# A nanobody at the strand and helix surface of SecB

Our target was the preprotein translocase subunit SecB from Micrococcales, or possibly one domain of it: MLPVVELTEIKVYEITGRRIDDPDAAVEPEQSLDVQARGSENWFETRVKLSVDTSEAQLLADVGAVFTFSEPLKVPQVAAGEFVEKVGVMAVYPFLREHIFTTAGRLGVAPPVLGLLRAGTFTIASDQQDSDR

The starting binder was a nanobody of 118 residues: EVQLVESGGGLVQPGGSLRLSCAASDYTTVIFRMGWYRQAPGKGREFVAAIDWRGRTNYADSVKGRFTISRDNSKNTVYLQMNSLRAEDTAVYYCAANDSLFNNRLYWGQGTQVTVSS

Predicted complex (target, then binder):
Amino acid sequence: MLPVVELTEIKVYEITGRRIDDPDAAVEPEQSLDVQARGSENWFETRVKLSVDTSEAQLLADVGAVFTFSEPLKVPQVAAGEFVEKVGVMAVYPFLREHIFTTAGRLGVAPPVLGLLRAGTFTIASDQQDSDR
Amino acid sequence: EVQLVESGGGLVQPGGSLRLSCAASDYTTVIFRMGWYRQAPGKGREFVAAIDWRGRTNYADSVKGRFTISRDNSKNTVYLQMNSLRAEDTAVYYCAANDSLFNNRLYWGQGTQVTVSS
């Protein structure tokens, strides 16, 4: 019998928003994404931080999706990375989108247009890390 | 917090070999990439080799064909096999690890001295 993996918790680590009072500041919209993961035999967490900068606001959401296993499961690094790319980020992203949208509303600014995230379009940029030395 | 512990440095003659090891102490954190950098006296820290979670490897041109990076399948331990050592390989070798897919924030070890001299 295969172990059951369930999404059991959504943890919000940070939600922030700051209105920009200088509308003449030239800012191209910018989105950045940071993905981390941790776990043990009994649980696994994918944590995603989405930062969105616009001419009107700086917005940030930092959220983790916690999965629990029905029985102990030893997860190799390759499987952990694939789970993050194919399952974990996709589980978190709707919550990130909602928090960013709601925070923009609280600030009285237009909600930013967020890019689509799709399973399989998400890759690790290892060449950039090599050049960072 | 991830802590990195290097070992395997020492004194070796030109043409000799050494094997460096680096172990990460935090077994709960997923380490997406680990590698080695080095710093010779009076110079900046330079990239040597890296291996990511898929097992893909990258090497600086100066070490290709002489150094081999590998990773323990039980995870969070990385090795650097250094063959055909030259005087210019003399440096402090630092283990580095990245726990983020997209940020370039690196955790660093304390370093291990490698000295190649006759």
């Amino acid at each position: 019998m295969l172990p059951v993996v369930e999404l059991t918790e959504i943890k919000v680590y940070e939600i922030t928003g700051r209105r920009i009072d200088d509308p003449d500041a030239a800012v191209e919209p910018e989105q950045s994404l940071d993905v981390q993961a941790r776990g043990s035999e009994n649980w696994f967490e994918t944590r995603v931080k989405l930062s969105v900068d616009t001419s009107e606001a700086q917005l940030l959401a930092d959220v983790g999706a916690v999965f629990t296993f029905s029985e102990p499961l030893k997860v190799p690094q390759v499987a952990a990375g694939e789970f993050v790319e194919k399952v974990g980020v996709m589980a978190v992203y709707p919550f990130l989108r909602e928090h960013i949208f709601t925070t923009a509303g609280r600030l009285g600014v237009a909600p930013p247009v967020l890019g689509l995230l799709r399973a399989g379009t998400f890759t690790i940029a290892s060449d950039q890390q090599d050049s960072d030395r | 917090e991830v802590q990195l512990v290097e070992s395997g440095g020492g004194l070796v003659q030109p043409g000799g070999s050494l094997r460096l090891s680096c172990a990460a102490s935090d077994y709960t954190t997923v380490i997406f990439r680990m590698g080695w950098y080095r710093q010779a006296p009076g110079k900046g820290r330079e990239f040597v080799a890296a291996i990511d979670w898929r097992g893909r490897t990258n090497y600086a041109d100066s070490v290709k064909g002489r150094f081999t990076i590998s990773r323990d399948n039980s995870k969070n331990t990385v090795y650097l096999q250094m063959n055909s050592l030259r005087a210019e390989d003399t440096a402090v070798y630092y283990c580095a690890a990245n726990d983020s897919l997209f940020n370039n924030r690196l955790y660093w070890g304390q370093g291990t001295q490698v000295t190649v001299s006759s």

The site combined the target's strand residues L33 to G39 and F44, a helical face from Q77 to E85, and a stretch from F122 onward. The nanobody's CDR1 and CDR3 made backbone hydrogen bonds to the strand, while CDR2 lay against the helix. Numbering runs sequentially along each chain and follows no antibody scheme. All structures here were modeled, so every effect on binding is a prediction and none was measured.

## The loops along the strand and helix

We began with D52->N + F102->Q, and computed binding went up. In CDR2, D52 had only grazed the target's S126, whereas N52 hydrogen-bonded to its D127. Removing a negative charge plausibly suited this acidic neighborhood, where the binder's R54 also gained a salt bridge to D127.

In CDR3, F102 had rested on the target's L33, V35 and F122. Q102 left F122, lay along L33 to V35 and hydrogen-bonded to the V35 backbone. The binder's R105 also engaged the target's D34 and Q36. Both edits were carried forward in what became the current lead.

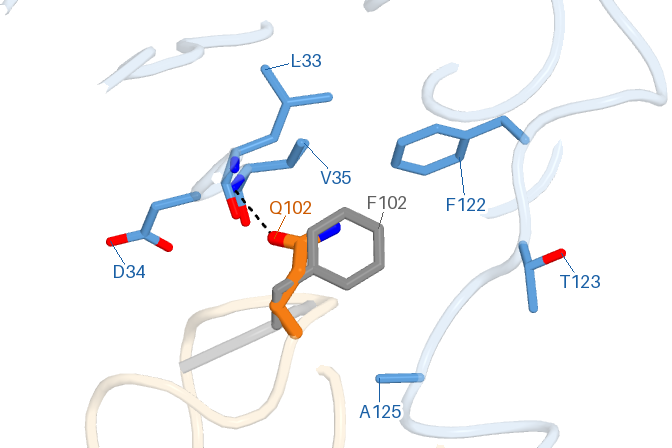
F102->Q beside the target's L33, D34, V35 and F122, with the old side chain gray, the new one orange and target residues blue. Dashes in these pictures mark polar contacts in a single prediction; the text goes by what most predictions agree on, which may be fewer bonds.

For V30->N + S100->H, the predicted effect was strongly negative. V30, in CDR1, had paired its backbone with the target's A37 and nestled against A37 and F44, while S100, in CDR3, had hydrogen-bonded to the target's D34. The mutant could not be placed reliably. A polar amide may have been unwelcome on that hydrophobic patch, or histidine too bulky beside the strand.

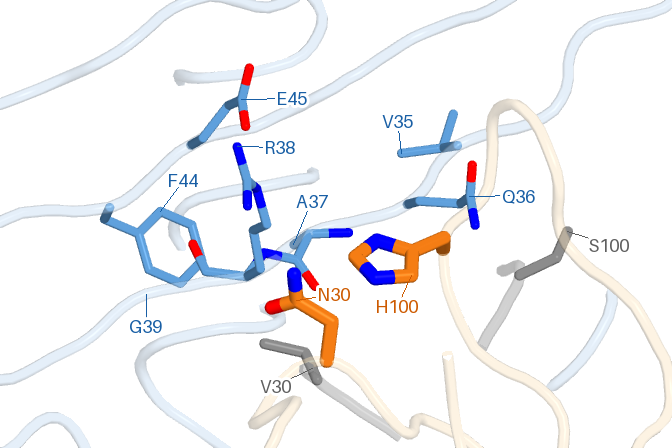
V30->N + S100->H laid onto the earlier design's pose, near the target's V35 to G39 and F44.

With V30->A + R54->M, computed binding fell steeply. Again no dependable pose emerged. Alanine offered less surface to the target's A37 and F44, and methionine could not replace the salt bridges from R54 in CDR2 to the target's E82, E85 and D127. Either loss could have been responsible.

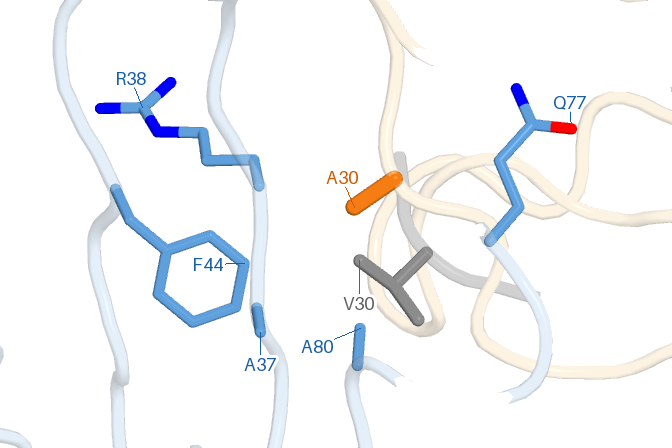
V30->A beside the target's A37, R38, F44, Q77 and A80.

## CDR3 around the target's D34

The mutant S100->G + R105->Y was expected to be a much weaker binder. Glycine lost the serine's hydrogen bond to the target's D34. R105 had formed a salt bridge with that same aspartate and a hydrogen bond with Q36, albeit near the like charge of the target's K49. Y105 bonded to the target's D130 instead. The binder's Q102 also lost its bond to the V35 backbone, suggesting a looser grip on the strand.

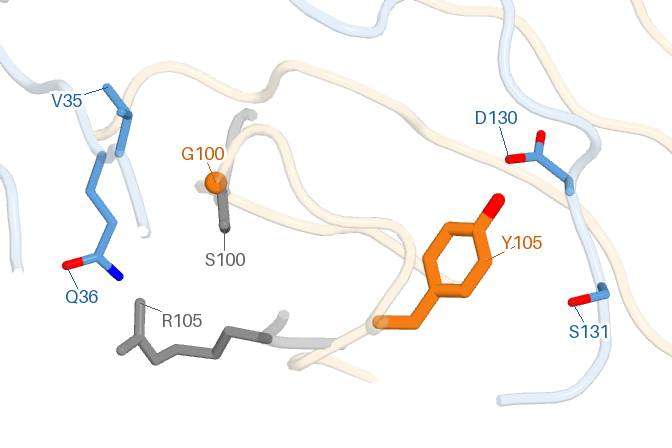
S100->G + R105->Y near the target's V35, Q36 and D130, with the old binder laid onto the new pose.

S100->T + R105->Y scored far below the current lead in predicted binding. Threonine retained a hydroxyl, yet it leaned on the target's V35 and Q36 without bonding to D34, and Y105 merely brushed the target's D132. The shared tyrosine was a natural suspect in these two mutants, but both also gave up S100's hydrogen bond, so the causes remained entangled.

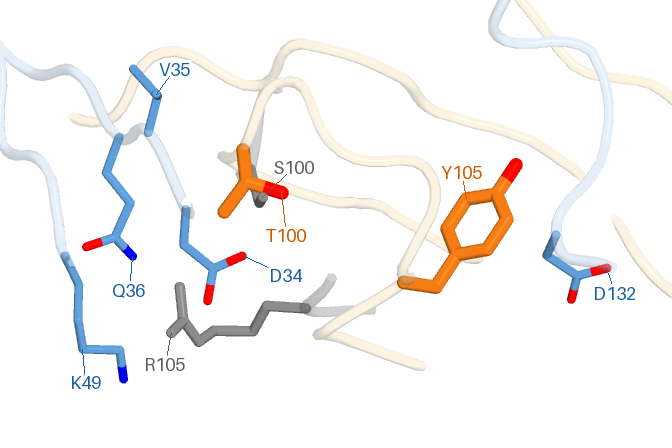
S100->T + R105->Y among the target's D34, V35, Q36, K49 and D132.

## CDR2 on the helix, with edits in CDR3

W53->F + L106->W was expected to enhance affinity. In CDR2, W53 had spread across the target's V78, G81, E82 and E85, whereas F53 settled on G81 alone. Glycine leaves a shallow opening on a helix, which a smaller ring may have fitted more comfortably. Position 106, in CDR3, had no lasting target contact before or after.

Elsewhere, the binder's R105 came to rest on the target's Q36 and was no longer close to K49, although R54 lost its bridge to D127. This mutant became the current lead, with both edits retained.

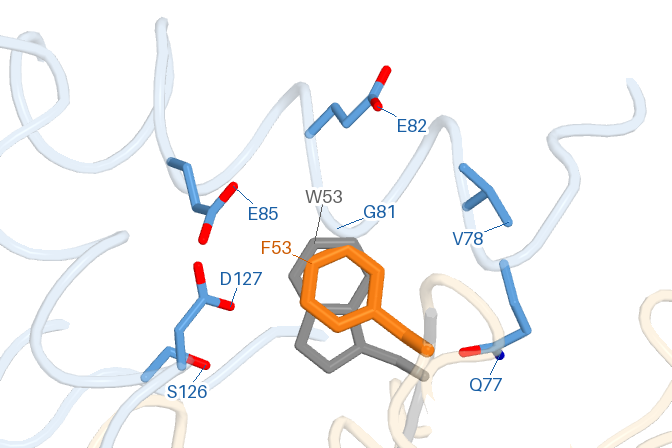
W53->F against the target's V78, G81, E82 and E85.

The predicted effect of R54->M + L101->Q was severely negative. No trustworthy pose was found. R54 had been bridging to the target's E85, while L101, in CDR3, had paired its backbone with the target's V35 and pressed against V35, E85 and S126. The edits removed a complementary charge and made a hydrophobic contact polar, and either could have undermined the interface.

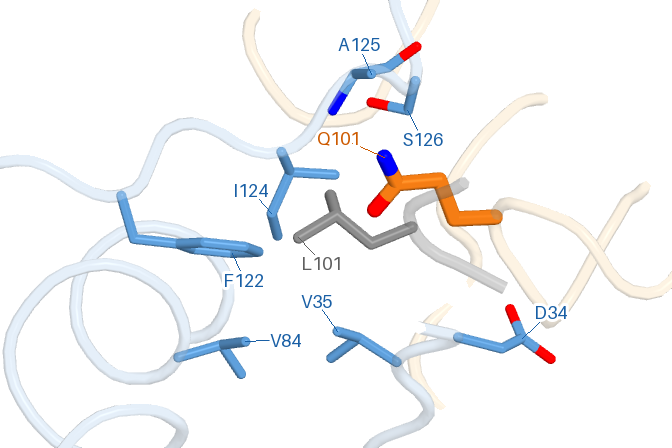
L101->Q among the target's V35, V84, F122, I124 and S126.

## CDR1 along the strand, with edits in CDR3

T29->D + D99->G left computed binding essentially unchanged. Threonine and aspartate at CDR1 position 29 both skimmed the target's A37, R38 and Q77. At CDR3 position 99, glycine stayed as loosely associated with the target's V35 and Q36 as aspartate had been. The binder's R105 lost its salt bridge to D34, which cautioned against treating that bridge as indispensable. The current lead stayed.

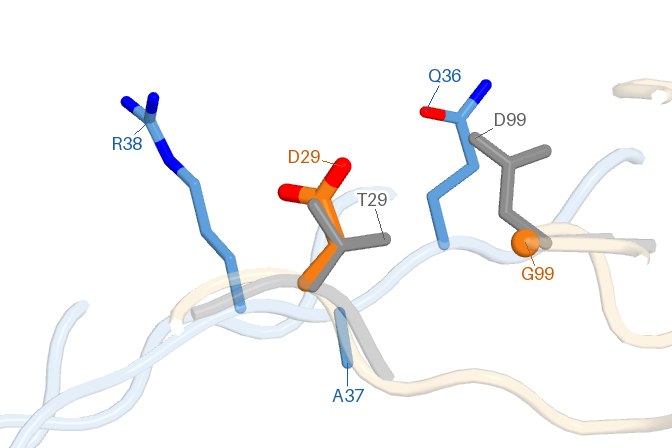
T29->D + D99->G near the target's Q36, A37 and R38.

T28->F + T29->W was expected to reduce affinity. F28 preserved the backbone hydrogen bond to the target's G39 and added packing on G39 and S40. W29 turned a glancing contact into packing along the target's Q36 to R38, with a backbone hydrogen bond to Q77. These richer contacts did not explain the decline, though two large rings may have strained the loop.

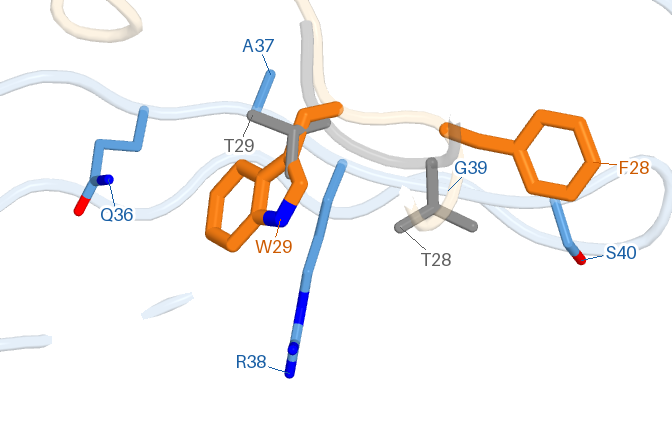
T28->F + T29->W along the target's Q36 to S40.

## The helix face and the strand beside it

Computed binding went down sharply with I31->G + F53->Y. The model gave no convincing arrangement for the complex. I31, in CDR1, had scarcely touched the target's Q77, but glycine could have loosened the loop next to V30. Alternatively, the tyrosine hydroxyl may have crowded the spot where F53 met the target's G81.

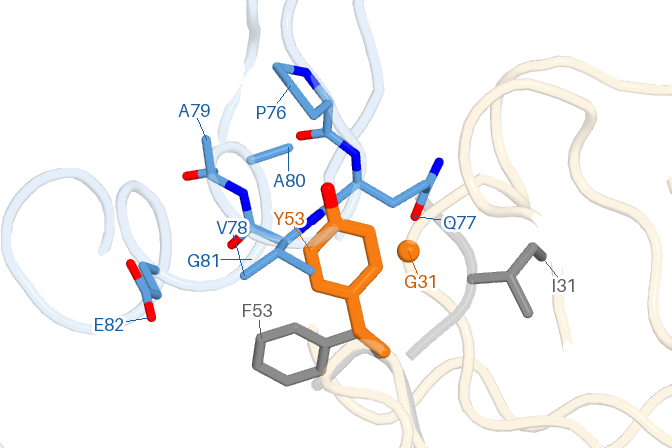
I31->G + F53->Y laid onto the earlier design's pose, beside the target's P76 to E82.

F53->W + Q102->F, which restored two starting residues, was expected to be a weaker binder. W53 extended beyond the target's G81 to V78 and I124. F102 regained the target's F122 but surrendered the hydrogen bond to the V35 backbone. This supported keeping F53 and Q102 together, without showing which mattered more.

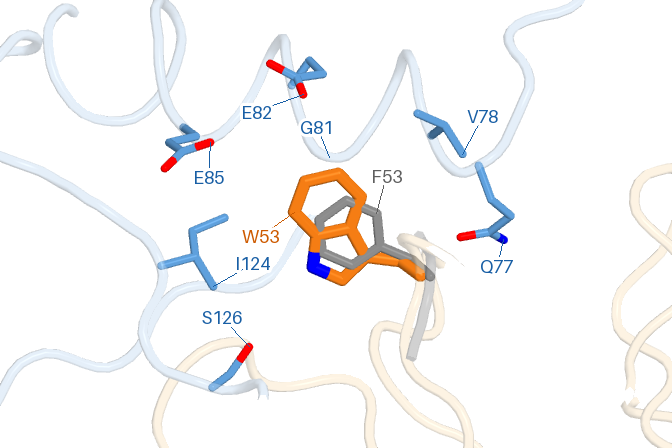
F53->W beside the target's V78, G81, E85 and I124.

Next, R56->M + N104->G scored below the current lead in modeled binding. R56, in CDR2, had lightly touched the target's D127, and methionine made no persistent contact. In CDR3, G104 replaced a faint contact with a backbone hydrogen bond to the target's D34. However, the binder's Q102 lost its packing on the target's L33 and V35 and its bond to the V35 backbone. A more flexible loop may have displaced it, though the lost charge could also have contributed.

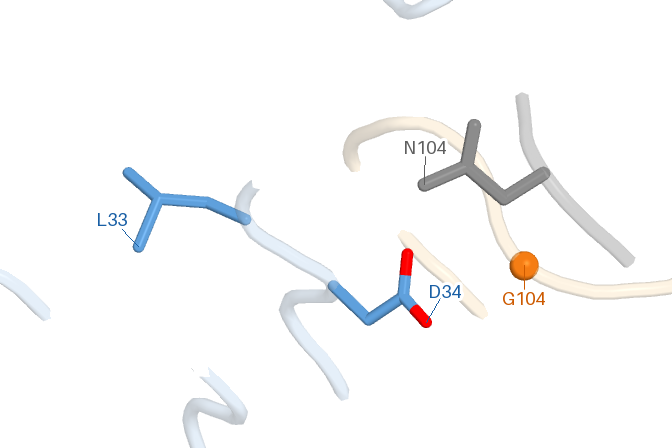
N104->G next to the target's L33 and D34.

For F53->H + D99->S, the predicted effect was about neutral. H53 still sat on the target's G81 and added a hydrogen bond to E85, while S99, like the aspartate, hardly met the target's V35 and Q36. Elsewhere, the binder's R33 lost a salt bridge to the target's D130. A compact ring seemed acceptable at position 53, but neither edit was kept.

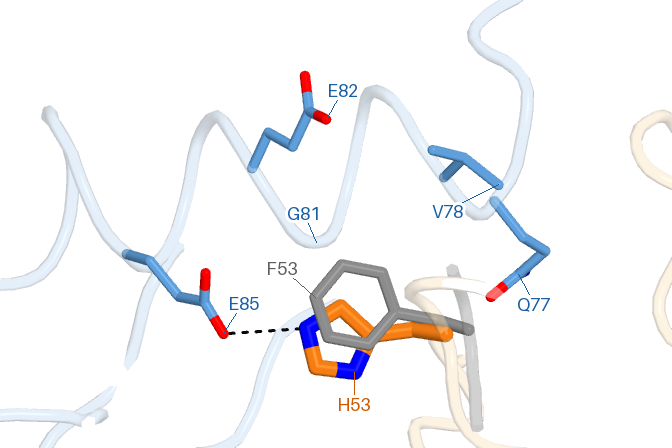
F53->H near the target's G81, E82 and E85.

## CDR1 between strand and helix

V30->K + F32->V was expected to reduce affinity greatly. The mutant had no credible pose. Lysine brought a long, charged side chain to the position that had packed on the target's A37 and F44, and valine shortened the one that had reached its V84. Both edits plausibly disturbed hydrophobic packing between strand and helix.

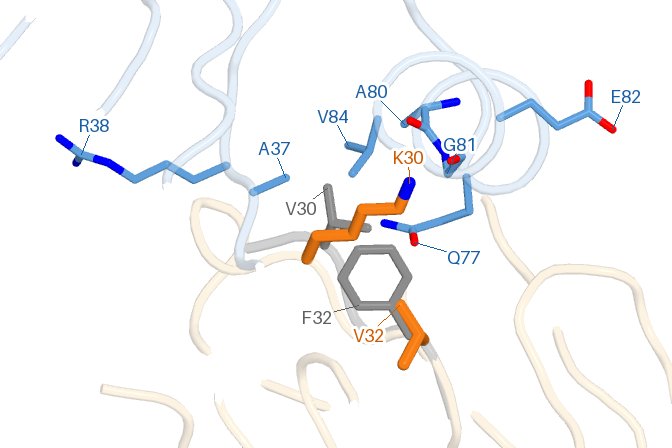
V30->K + F32->V laid onto the earlier design's pose, near the target's A37, R38, A80 and V84.

With T28->G + N98->S, computed binding went up. G28 kept the backbone hydrogen bond to the target's G39, which needed no side chain. Position 98, in CDR3, had no stable target contact as either residue. The binder's T29 gained a backbone hydrogen bond to the target's Q77, perhaps because glycine let CDR1 adjust, although R33 lost its bridge to the target's D130. An indirect contribution from serine remained possible, and both edits were kept.

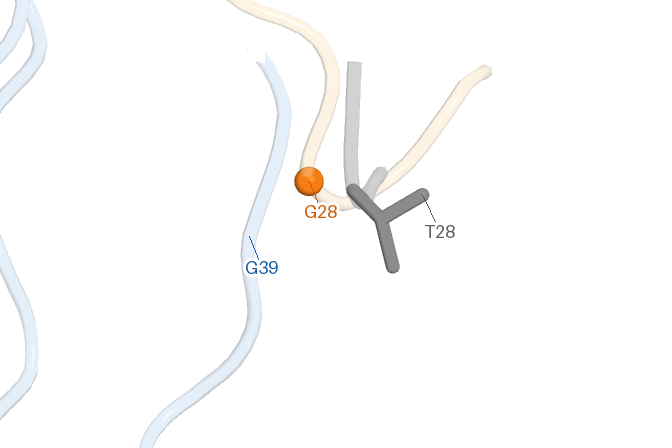
T28->G beside the target's G39.

## What this target wants

That mutant was the best overall, with a confidently modeled interface and predicted binding far above the start. It carried T28->G + D52->N + W53->F + N98->S + F102->Q + L106->W: EVQLVESGGGLVQPGGSLRLSCAASDYGTVIFRMGWYRQAPGKGREFVAAINFRGRTNYADSVKGRFTISRDNSKNTVYLQMNSLRAEDTAVYYCAASDSLQNNRWYWGQGTQVTVSS

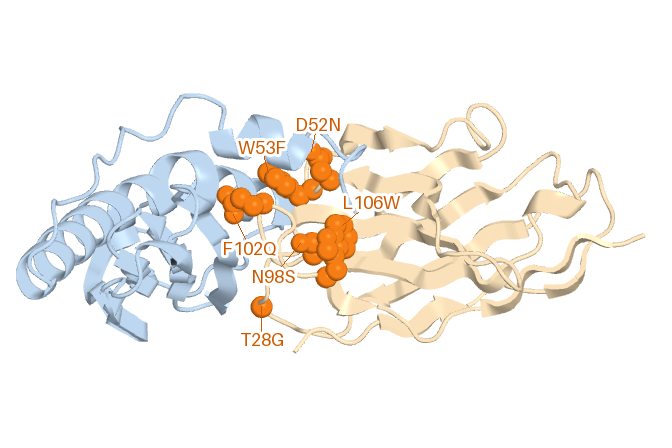
The whole final complex, with the target pale blue, the binder pale orange and side chains that differ from the start as orange spheres.

Because edits came in pairs, the preferences of individual positions are inferences. The predictions favor a binder that follows the target's strand, with backbone hydrogen bonds from binder positions 28, 30 and 101 to G39, A37 and V35. Around these, they favor hydrophobic side chains: V30 on the target's A37 and F44, F32 on V84, and L101 on V35 and F122.

Near the target's D34, they favor hydrogen-bond donors, namely S100 and R105, with Q102 reaching the V35 backbone. On the helix, they favor a compact ring at binder position 53 over G81, and a positive R54 facing E82 and E85. Binder positions 29 and 99 appear more tolerant.

The predictions argue against paired bulky rings at 28 and 29, and against the combinations that replaced V30, removed R54, or changed S100 and R105 together. A well-fitted side chain appears to count for more here than a larger contact surface.